# Substitutions in a minibinder against a helix-turn-helix regulator

The target is a helix-turn-helix transcriptional regulator from Amedibacillus dolichus.

Target sequence: MENFGELIKQAIIEQNLTQREVADRIHVSPQTLSAYVNNRRSPSLQCFIDLVDLLGLQDSLFPPNIIEQLDLDRCNKEYYKMLKYEQKKVILVILRYFVQTNQKEAKASIKTN

Starting binder: SPLIEFGRLIFGFVLYMEMFPDDLDKEDLGSVIDQMLKIVEDHKDLFSDEYKEILEKMMEYLEEGDYDSLYEIAKELAKILVKDENYREAVRNQ

Structure prediction before any mutation:
């Protein structure tokens, strides 16, 4: 997993915030936030959740296998709507191939486990 | 939306356990499980009985100190939520 302190540091900079402003919004001292940014202390779970929400870090932090399906499904749906009919036919061939491949891999995994 | 708030809690819970496995605190994790239980109890029209059942198992694993099982079942709950049509609708309307 990536360095959380560096992720929040970069997000604060990108949003034109100061560490003091962020600390005030999540109700910790600037010294406590500095400790998180520098990996000297780990946040509590609640503080972690609040930071992720405040800084919009969901896309950066959530593993693809937990949230990617929801985000990818929405993006794929929106892009698919913009395709021409002939392009949609090509996408169907690709989707069918991958679905069949996944089904074969799932069956193989069950047999070896 | 209670579904969106629930997602914020469960996804954060799972990700936190991945990122800070050596810093897990029973009171801290238990408080967040209790928050999720309250959301489910307050909005039974939106959450199937399975949500409460899994959250209760999560609390049992936490009390036992079985953090490996807690992590695996929390991931299962996150996957259930992502596939829940009520949740998907809530995200689309956000």
């Amino acid at each position: 997993m990536e360095n959380f302190g560096e992720l929040i540091k970069q997000a604060i900079i990108e949003q034109n915030l100061t560490q003091r402003e962020v600390a005030d919004r999540i109700h910790v001292s600037p010294q406590t936030l500095s400790a998180y940014v520098n990996n000297r202390r780990s946040p509590s779970l609640q503080c972690f959740i609040d930071l992720v929400d405040l800084l919009g870090l969901q896309d950066s932090l959530f593993p693809p296998n937990i949230i990617e399906q929801l985000d990818l499904d929405r993006c794929n749906k929106e892009y698919y709507k913009m395709l021409k009919y002939e392009q949609k036919k090509v996408i169907l061939v690709i989707l069918r191939y991958f679905v069949q491949t996944n089904q074969k891999e799932a069956k193989a995994s069950i047999k070896t486990n | 939306s209670p579904l969106i708030e629930f997602g914020r809690l469960i996804f954060g819970f799972v990700l936190y356990m991945e990122m800070f496995p050596d810093d897990l605190d029973k009171e801290d994790l238990g408080s967040v499980i209790d928050q999720m239980l309250k959301i489910v109890e307050d909005h039974k029209d939106l959450f199937s009985d399975e949500y409460k059942e899994i959250l209760e198992k999560m609390m049992e694993y936490l009390e036992e100190g079985d953090y490996d099982s807690l992590y695996e079942i929390a991931k299962e709950l996150a996957k259930i939520l992502v596939k829940d049509e009520n949740y998907r609708e809530a995200v689309r309307n956000q």

Every structure and outcome here is a computed prediction, untested by experiment.

## K26->E and V82->L

Do K26->E and V82->L make a better or a worse binder? Binder K26, in helix 2, has no lasting contact with the target, and V82, in helix 4, grazes target I66.

Neither: predicted binding stays comparable, so the starting sequence remains the working design. E26 stays out of the interface, while the longer L82 reaches target L70 without evident benefit.

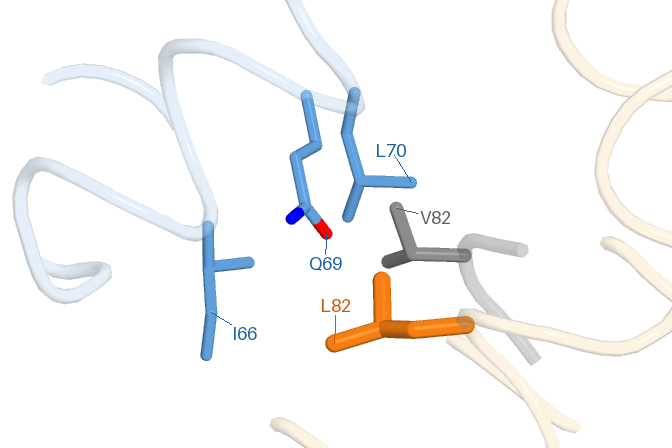
V82->L near target I66, Q69 and L70, with the old side chain gray, the new one orange and target residues blue. The close-ups each come from a single predicted structure, whose polar contacts are dashed; the discussion ignores those that don't recur across predictions.

## R8->Y and Y16->H

What's the verdict on R8->Y with Y16->H, both in helix 1? Binder R8 rests against target D53. Y16 hydrogen-bonds to the backbone of target P43 and lies against P43, S44, L45 and F48.

Unfavorable: predicted binding is weaker. The pose shifts, Y8 meets target Q58, and binder R88 comes close to the like-charged target R74. H16 keeps most of the tyrosine's contacts, so losing a positive charge beside D53 may be the greater cost.

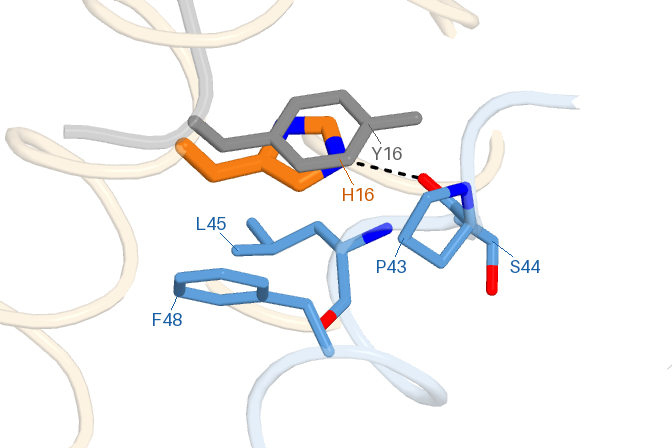
Y16->H beside target P43, S44, L45 and F48.

## G12->V and K79->E

Should we worry about G12->V and K79->E? Binder G12, in helix 1, only brushes target L45, F48, I49 and F62. K79, in helix 4, makes no regular contact.

Yes, binding is predicted to worsen. E79 remains uninvolved, and V12 presses against target F48 and I49, but binder R8 loses target D53 and binder L15 loses target F62. A branched side chain may fit awkwardly here and displace its neighbors.

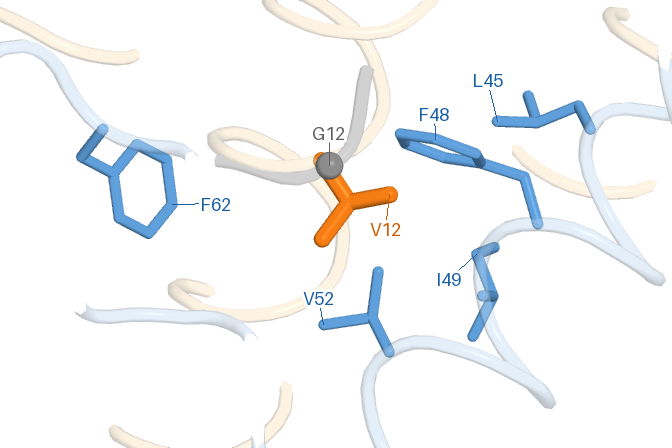
G12->V among target L45, F48, I49, V52 and F62.

## R8->I and D28->N

What do R8->I and D28->N do to the strength of the complex? Binder R8 touches target D53. D28, in helix 2, sits against target S44 and L45 and hydrogen-bonds to the L45 backbone.

They weaken it greatly in the prediction. I8 still meets D53 but offers it no charge, and N28 loses the hydrogen bond and nearly all contact. Target L45 lies at the start of a helix, where exposed backbone NH groups probably suit a negative aspartate better than a neutral amide.

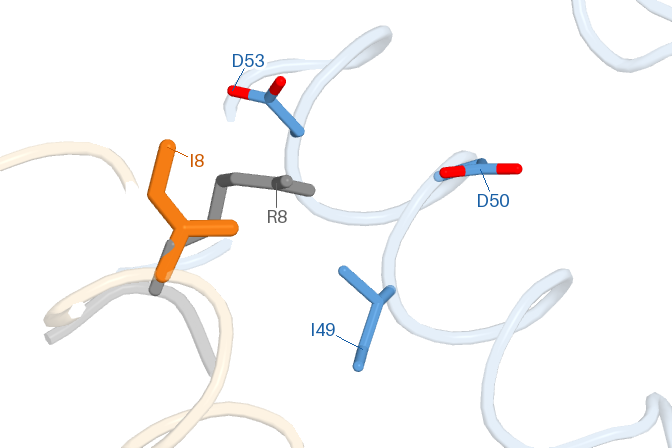
R8->I near target I49, D50 and D53.

## L15->P and S48->P

Keep or toss L15->P and S48->P? Binder L15, in helix 1, nestles against target F48, L61 and F62. Binder S48 is in a loop off the interface.

Keep: predicted binding improves, and this variant becomes the working design. P15 touches the same hydrophobic residues, while binder P48 touches none. Proline usually strains a helix, and these contacts don't explain the gain, which could come from either substitution.

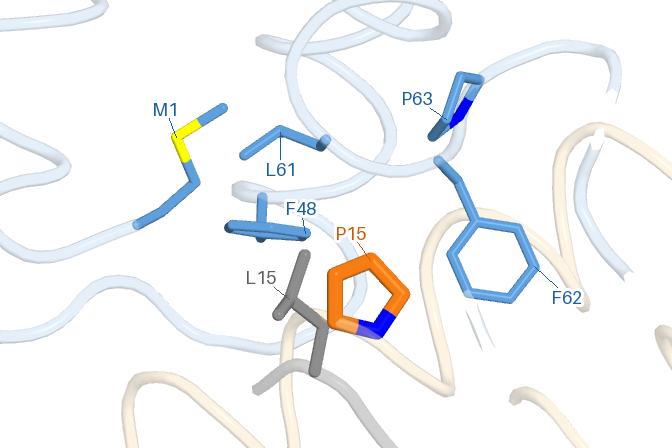
L15->P beside target F48, L61 and F62.

## P15->V and D28->L

What happens to affinity with P15->V and D28->L? Binder P15 contacts target F48, L61 and F62, and D28 holds its hydrogen bond to the target L45 backbone.

Predicted affinity falls sharply. V15 gives up L61, L28 hardly reaches the target, and binder L9 and L29 lose target I49 and L45, respectively. Leucine's side chain cannot accept a hydrogen bond, which likely loosens this end of the interface.

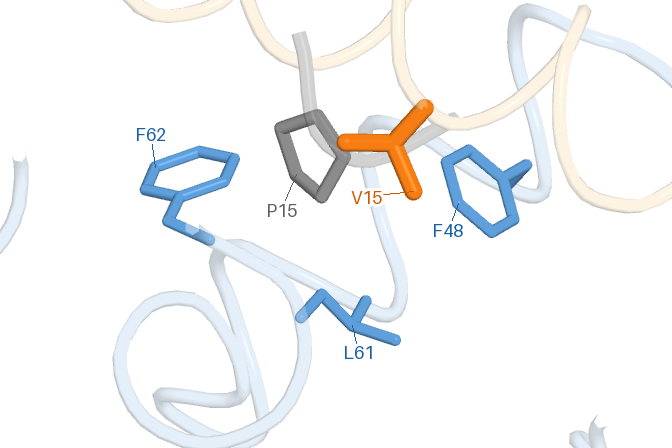
P15->V beside target F48, L61 and F62.

## F13->D, D23->E, L29->V and V32->G

Is the binder better or worse with F13->D, D23->E, L29->V and V32->G? Binder F13 in helix 1 and L29 and V32 in helix 2 surround target L45, with V32 also touching I49. The binder's loop residue D23 hydrogen-bonds to target S42.

Far worse, by prediction, and the binder can no longer be placed reliably. Stripping hydrophobic cover from L45 and putting a charge beside it is a plausible cause, though the substitutions cannot be separated.

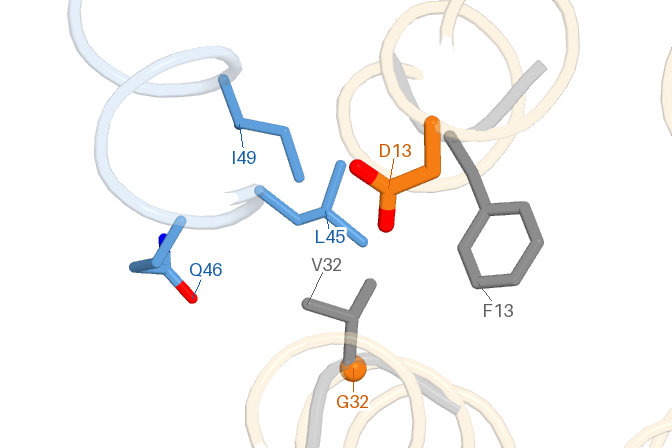
V32->G and F13->D near target L45, Q46 and I49, overlaid on the earlier design's pose.

## Y16->H and L29->K

How does binding fare with Y16->H and L29->K? Binder Y16 bonds to the target P43 backbone and covers S44, L45 and F48. Binder L29 leans on target L45.

The prediction shows no real change. H16 preserves the bond and the ring contacts, and K29 still touches L45, presumably through its nonpolar stem. Histidine's tolerance here points toward R8->Y as the earlier problem, although the working design has since changed.

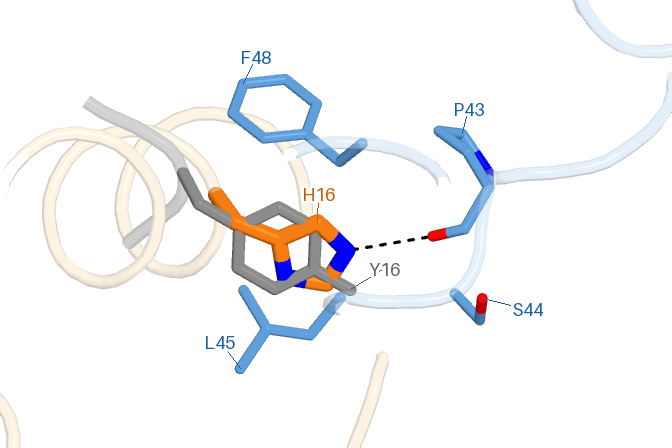
Y16->H against target P43, S44, L45 and F48.

## P15->V and Y16->F

Are P15->V and Y16->F cause for concern? Binder P15 meets target F48, L61 and F62, while the Y16 hydroxyl bonds to the target P43 backbone.

No, they seem to leave predicted binding alone. F16 loses the bond but lies against target P43, S44, L45 and F48, suggesting that the ring matters more than the hydroxyl. V15 again gives up L61, so D28->L probably drove the large drop when it accompanied this valine.

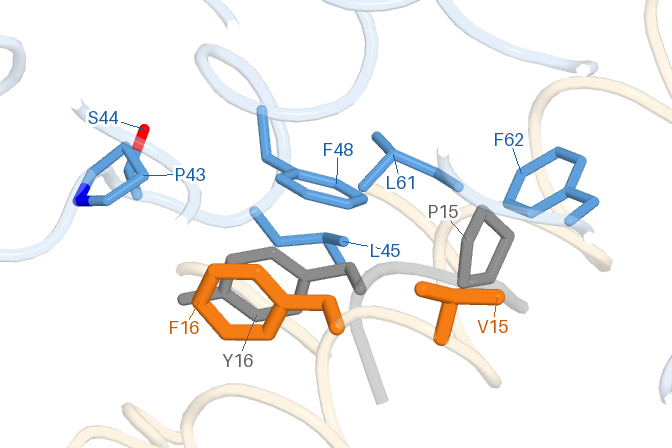
Y16->F and P15->V along target P43, S44, L45, F48, L61 and F62.

## R8->E and D28->E

How do R8->E and D28->E affect the complex? In the working design, binder R8 forms a salt bridge with target D50 and touches I49 and D53. Binder D28 bonds to the target L45 backbone.

They are predicted to weaken it. E8 loses the salt bridge and puts a negative charge next to D53, a likely repulsion. The longer E28 keeps the backbone bond but no longer fits snugly against L45.

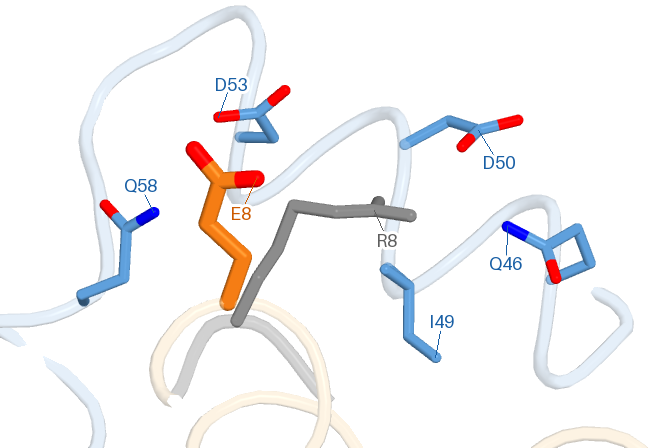
R8->E near target I49, D50 and D53.

## G12->E and L29->E

Are G12->E and L29->E worth keeping? Binder G12 skims target L45, F48 and I49, and binder L29 rests on L45.

Toss them: predicted binding worsens drastically, with no dependable placement of the binder. Both substitutions bring negative charge to a hydrophobic surface, where shedding water would probably be costly.

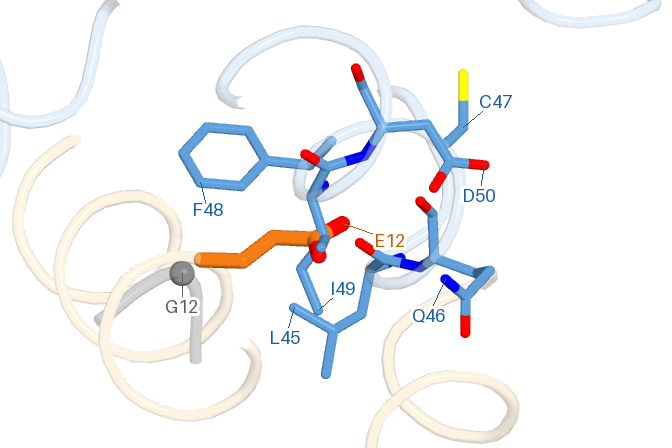
G12->E near target L45, F48 and I49, overlaid on the earlier design's pose.

## G12->M and D28->L

Where does affinity go with G12->M and D28->L? Binder G12 has only glancing contact with target L45, F48 and I49, and D28 supplies the hydrogen bond to the L45 backbone.

Predicted affinity plunges, and the binding arrangement becomes uncertain. Methionine may be too long for this spot, but D28->L has already appeared in a large drop and could account for this one alone.

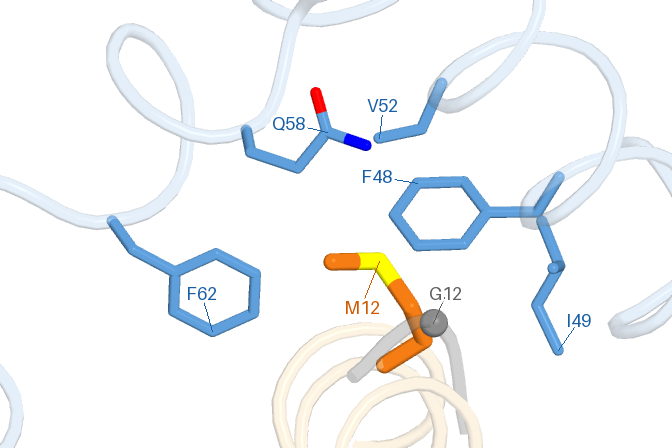
G12->M among target F48, I49, V52, Q58 and F62.

## G12->N and K79->E

Do G12->N and K79->E give a better or a worse binder? Binder G12 lightly touches target L45, F48 and I49, while K79 now lies against target L70.

A better one is predicted, and it becomes the working design. N12 fits against target F48, I49, V52 and F62, and E79 leaves the interface. Binder R8 gains a salt bridge with target D53, and binder R88 a hydrogen bond with target Q69.

Asparagine may fill the space without valine's branching near the backbone. K79->E also accompanied G12->V, which hints that position 12 makes the difference, but those variants came from different working designs.

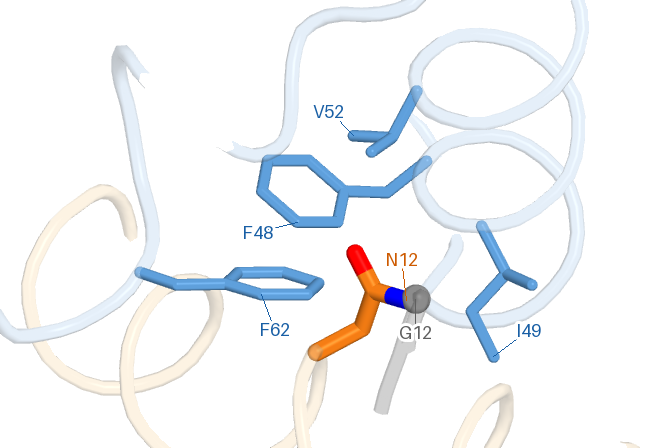
G12->N among target F48, I49, V52 and F62.

## Y16->T and R88->H

What's the verdict on Y16->T with R88->H? Binder Y16 spans target S44, L45 and F48 and bonds to the P43 backbone. R88, in helix 5, hydrogen-bonds to target Q69.

Strongly unfavorable: predicted binding is much weaker, and no trustworthy pose emerges. Threonine is probably too small to cover the surface that tyrosine, histidine and phenylalanine all reach, though R88->H may contribute.

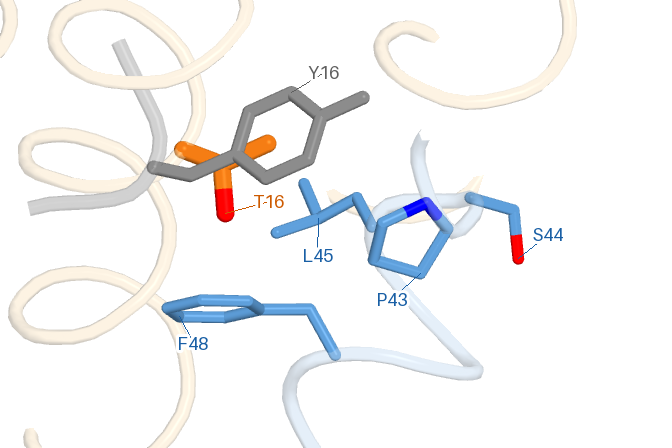
Y16->T beside target P43, S44, L45 and F48.

## P15->V, M19->Q, D66->N and V82->L

Should P15->V, M19->Q, D66->N and V82->L worry us? Binder P15 touches target F48, L61 and F62, and M19, also in helix 1, touches F4. Binder V82 meets target I66 and Q69, while the binder's loop residue D66 has no regular partner.

Yes, predicted binding declines. V15 retains the proline's contacts, Q19 trades F4 for F48, L82 trades Q69 for L70, and N66 stays clear. Binder R8 also loses its bridge to target D50. Since V15 and L82 were tolerated before, a polar glutamine among phenylalanines is a reasonable suspect.

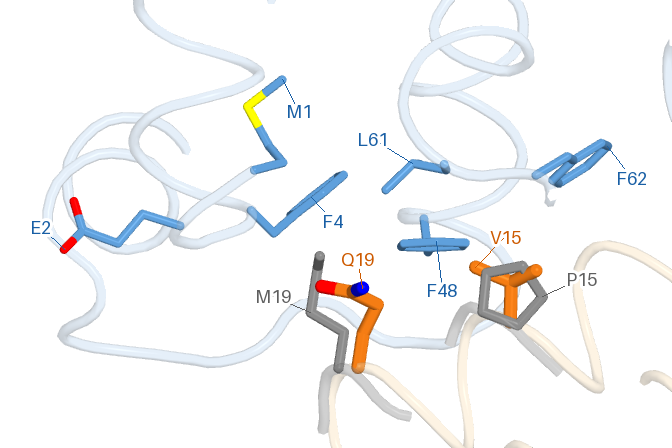
P15->V and M19->Q near target F4, F48, L61 and F62.

## L9->K and N12->D

What do L9->K and N12->D do to the complex's strength? Binder L9, in helix 1, just grazes target I49, and N12 sits against target F48, I49, V52 and F62.

The modelled complex weakens. K9 lies against I49, D12 loses F62, and binder R8 loses target I49 and D50. Aspartate is about asparagine's size, so its charge is a likely liability in this hydrophobic patch, as the lysine's may be.

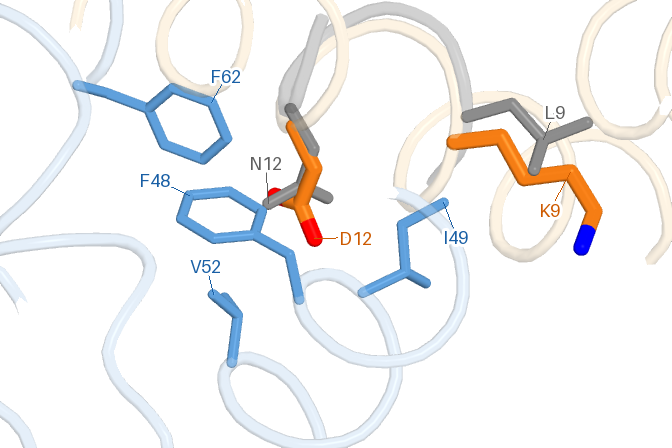
N12->D and L9->K near target F48, I49, V52 and F62.

## E5->K, F11->L, N12->A and M59->K

Keep or toss E5->K, F11->L, N12->A and M59->K? Binder F11, in helix 1, contacts target F62 and I66, and N12 contacts F48, I49, V52 and F62. Binder E5 in helix 1 and M59 in helix 3 are off the interface.

Either, as predicted binding is about the same, so the working design stands. Neither lysine engages the target, L11 keeps F62, and A12 keeps F48 and I49. Renewed contacts from binder L9 and M19 may compensate for those lost, and position 12 apparently can do without an amide.

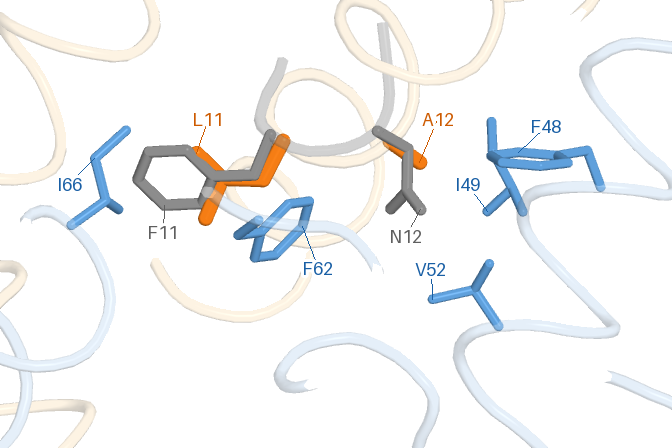
N12->A and F11->L near target F48, I49, V52, F62 and I66.

## F13->W, K44->P, L77->F and R88->Q

What happens to affinity with F13->W, K44->P, L77->F and R88->Q? Binder F13 rests on target L45, and R88 hydrogen-bonds to target Q69. Binder K44, in a loop, and L77, in helix 4, make no lasting contact.

Predicted affinity rises, making this the working design. W13 stays on L45, Q88 bonds to the Q69 backbone, and binder Y16 adds a bond to the L45 backbone. P44 and F77 remain off the interface. Tryptophan may cover L45 more fully, but no single substitution can take the credit.

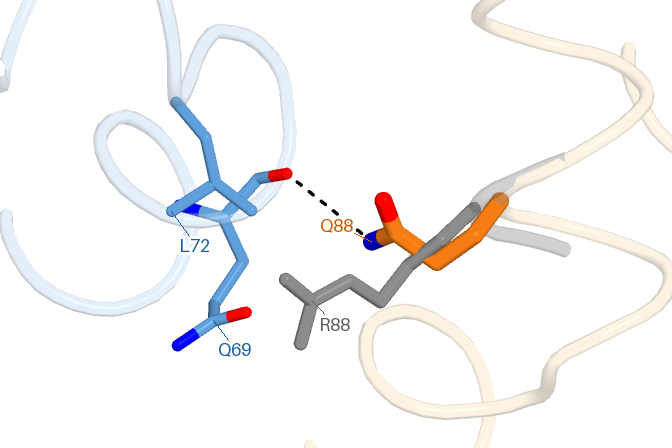
R88->Q beside target Q69 and L72.

## Y16->D and Q35->N

Is the binder better or worse for Y16->D and Q35->N? Binder Y16 bonds to the backbones of target P43 and L45 and covers S44, L45 and F48. Q35, in helix 2, hydrogen-bonds to target Q46.

It is predicted to be far worse, without a reliable pose. Aspartate replaces the ring with a small charged group, likely a poor match for L45 and F48, and the shorter N35 might not reach Q46.

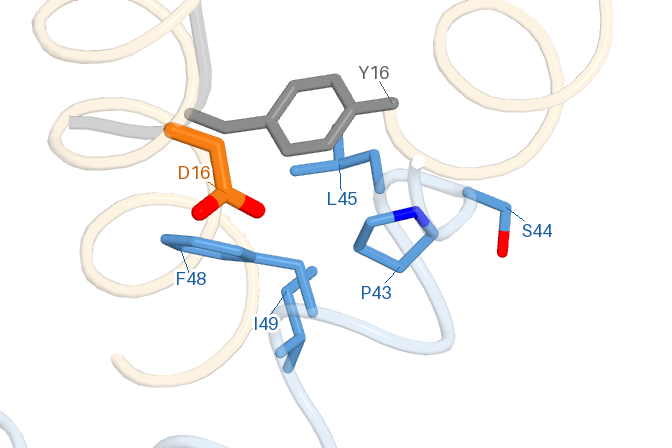
Y16->D near target P43, S44, L45, F48 and I49, overlaid on the earlier design's pose.

## The final design

The best design carries G12->N, F13->W, L15->P, K44->P, S48->P, L77->F, K79->E and R88->Q. Its predicted binding is far better than the starting binder's, and its interface is modelled with confidence.

Final sequence: SPLIEFGRLIFNWVPYMEMFPDDLDKEDLGSVIDQMLKIVEDHPDLFPDEYKEILEKMMEYLEEGDYDSLYEIAKEFAEILVKDENYQEAVRNQ

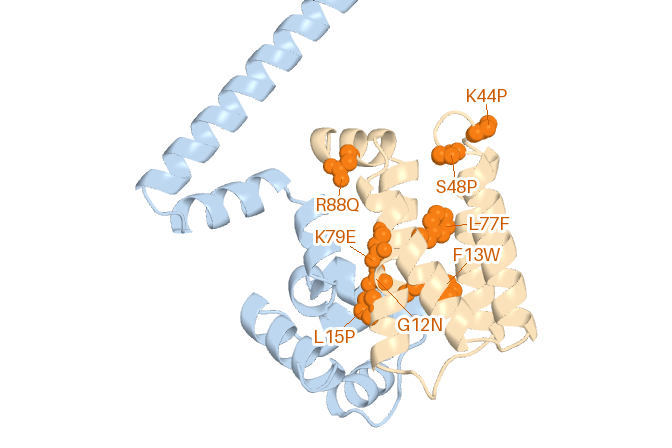
The whole final complex, with the target pale blue, the binder pale orange and the side chains that differ from the start as orange spheres.

## What this target wants

The predictions favor a binder that covers the hydrophobic surface formed by target L45, F48, I49, L61 and F62, chiefly with helix 1. Binder position 16 calls for a ring, whether tyrosine, phenylalanine or histidine. Position 12 suits a compact, uncharged residue such as asparagine or alanine, and position 15 accepts proline or valine. W13, L29 and V32 enclose target L45, while F11, M19 and F20 extend the nonpolar cover.

Around that core, the predictions favor arginine at binder position 8, facing target D50 and D53, and aspartate at 28, bonded to the target L45 backbone. Binder D23, Q35 and Q88 add hydrogen bonds to target S42, Q46 and Q69.

Because substitutions always came in groups, the warnings are inferences. The predictions argue against replacing binder R8 or D28, losing the ring at 16, putting valine or methionine at 12, or bringing negative charge to 12, 13 or 16.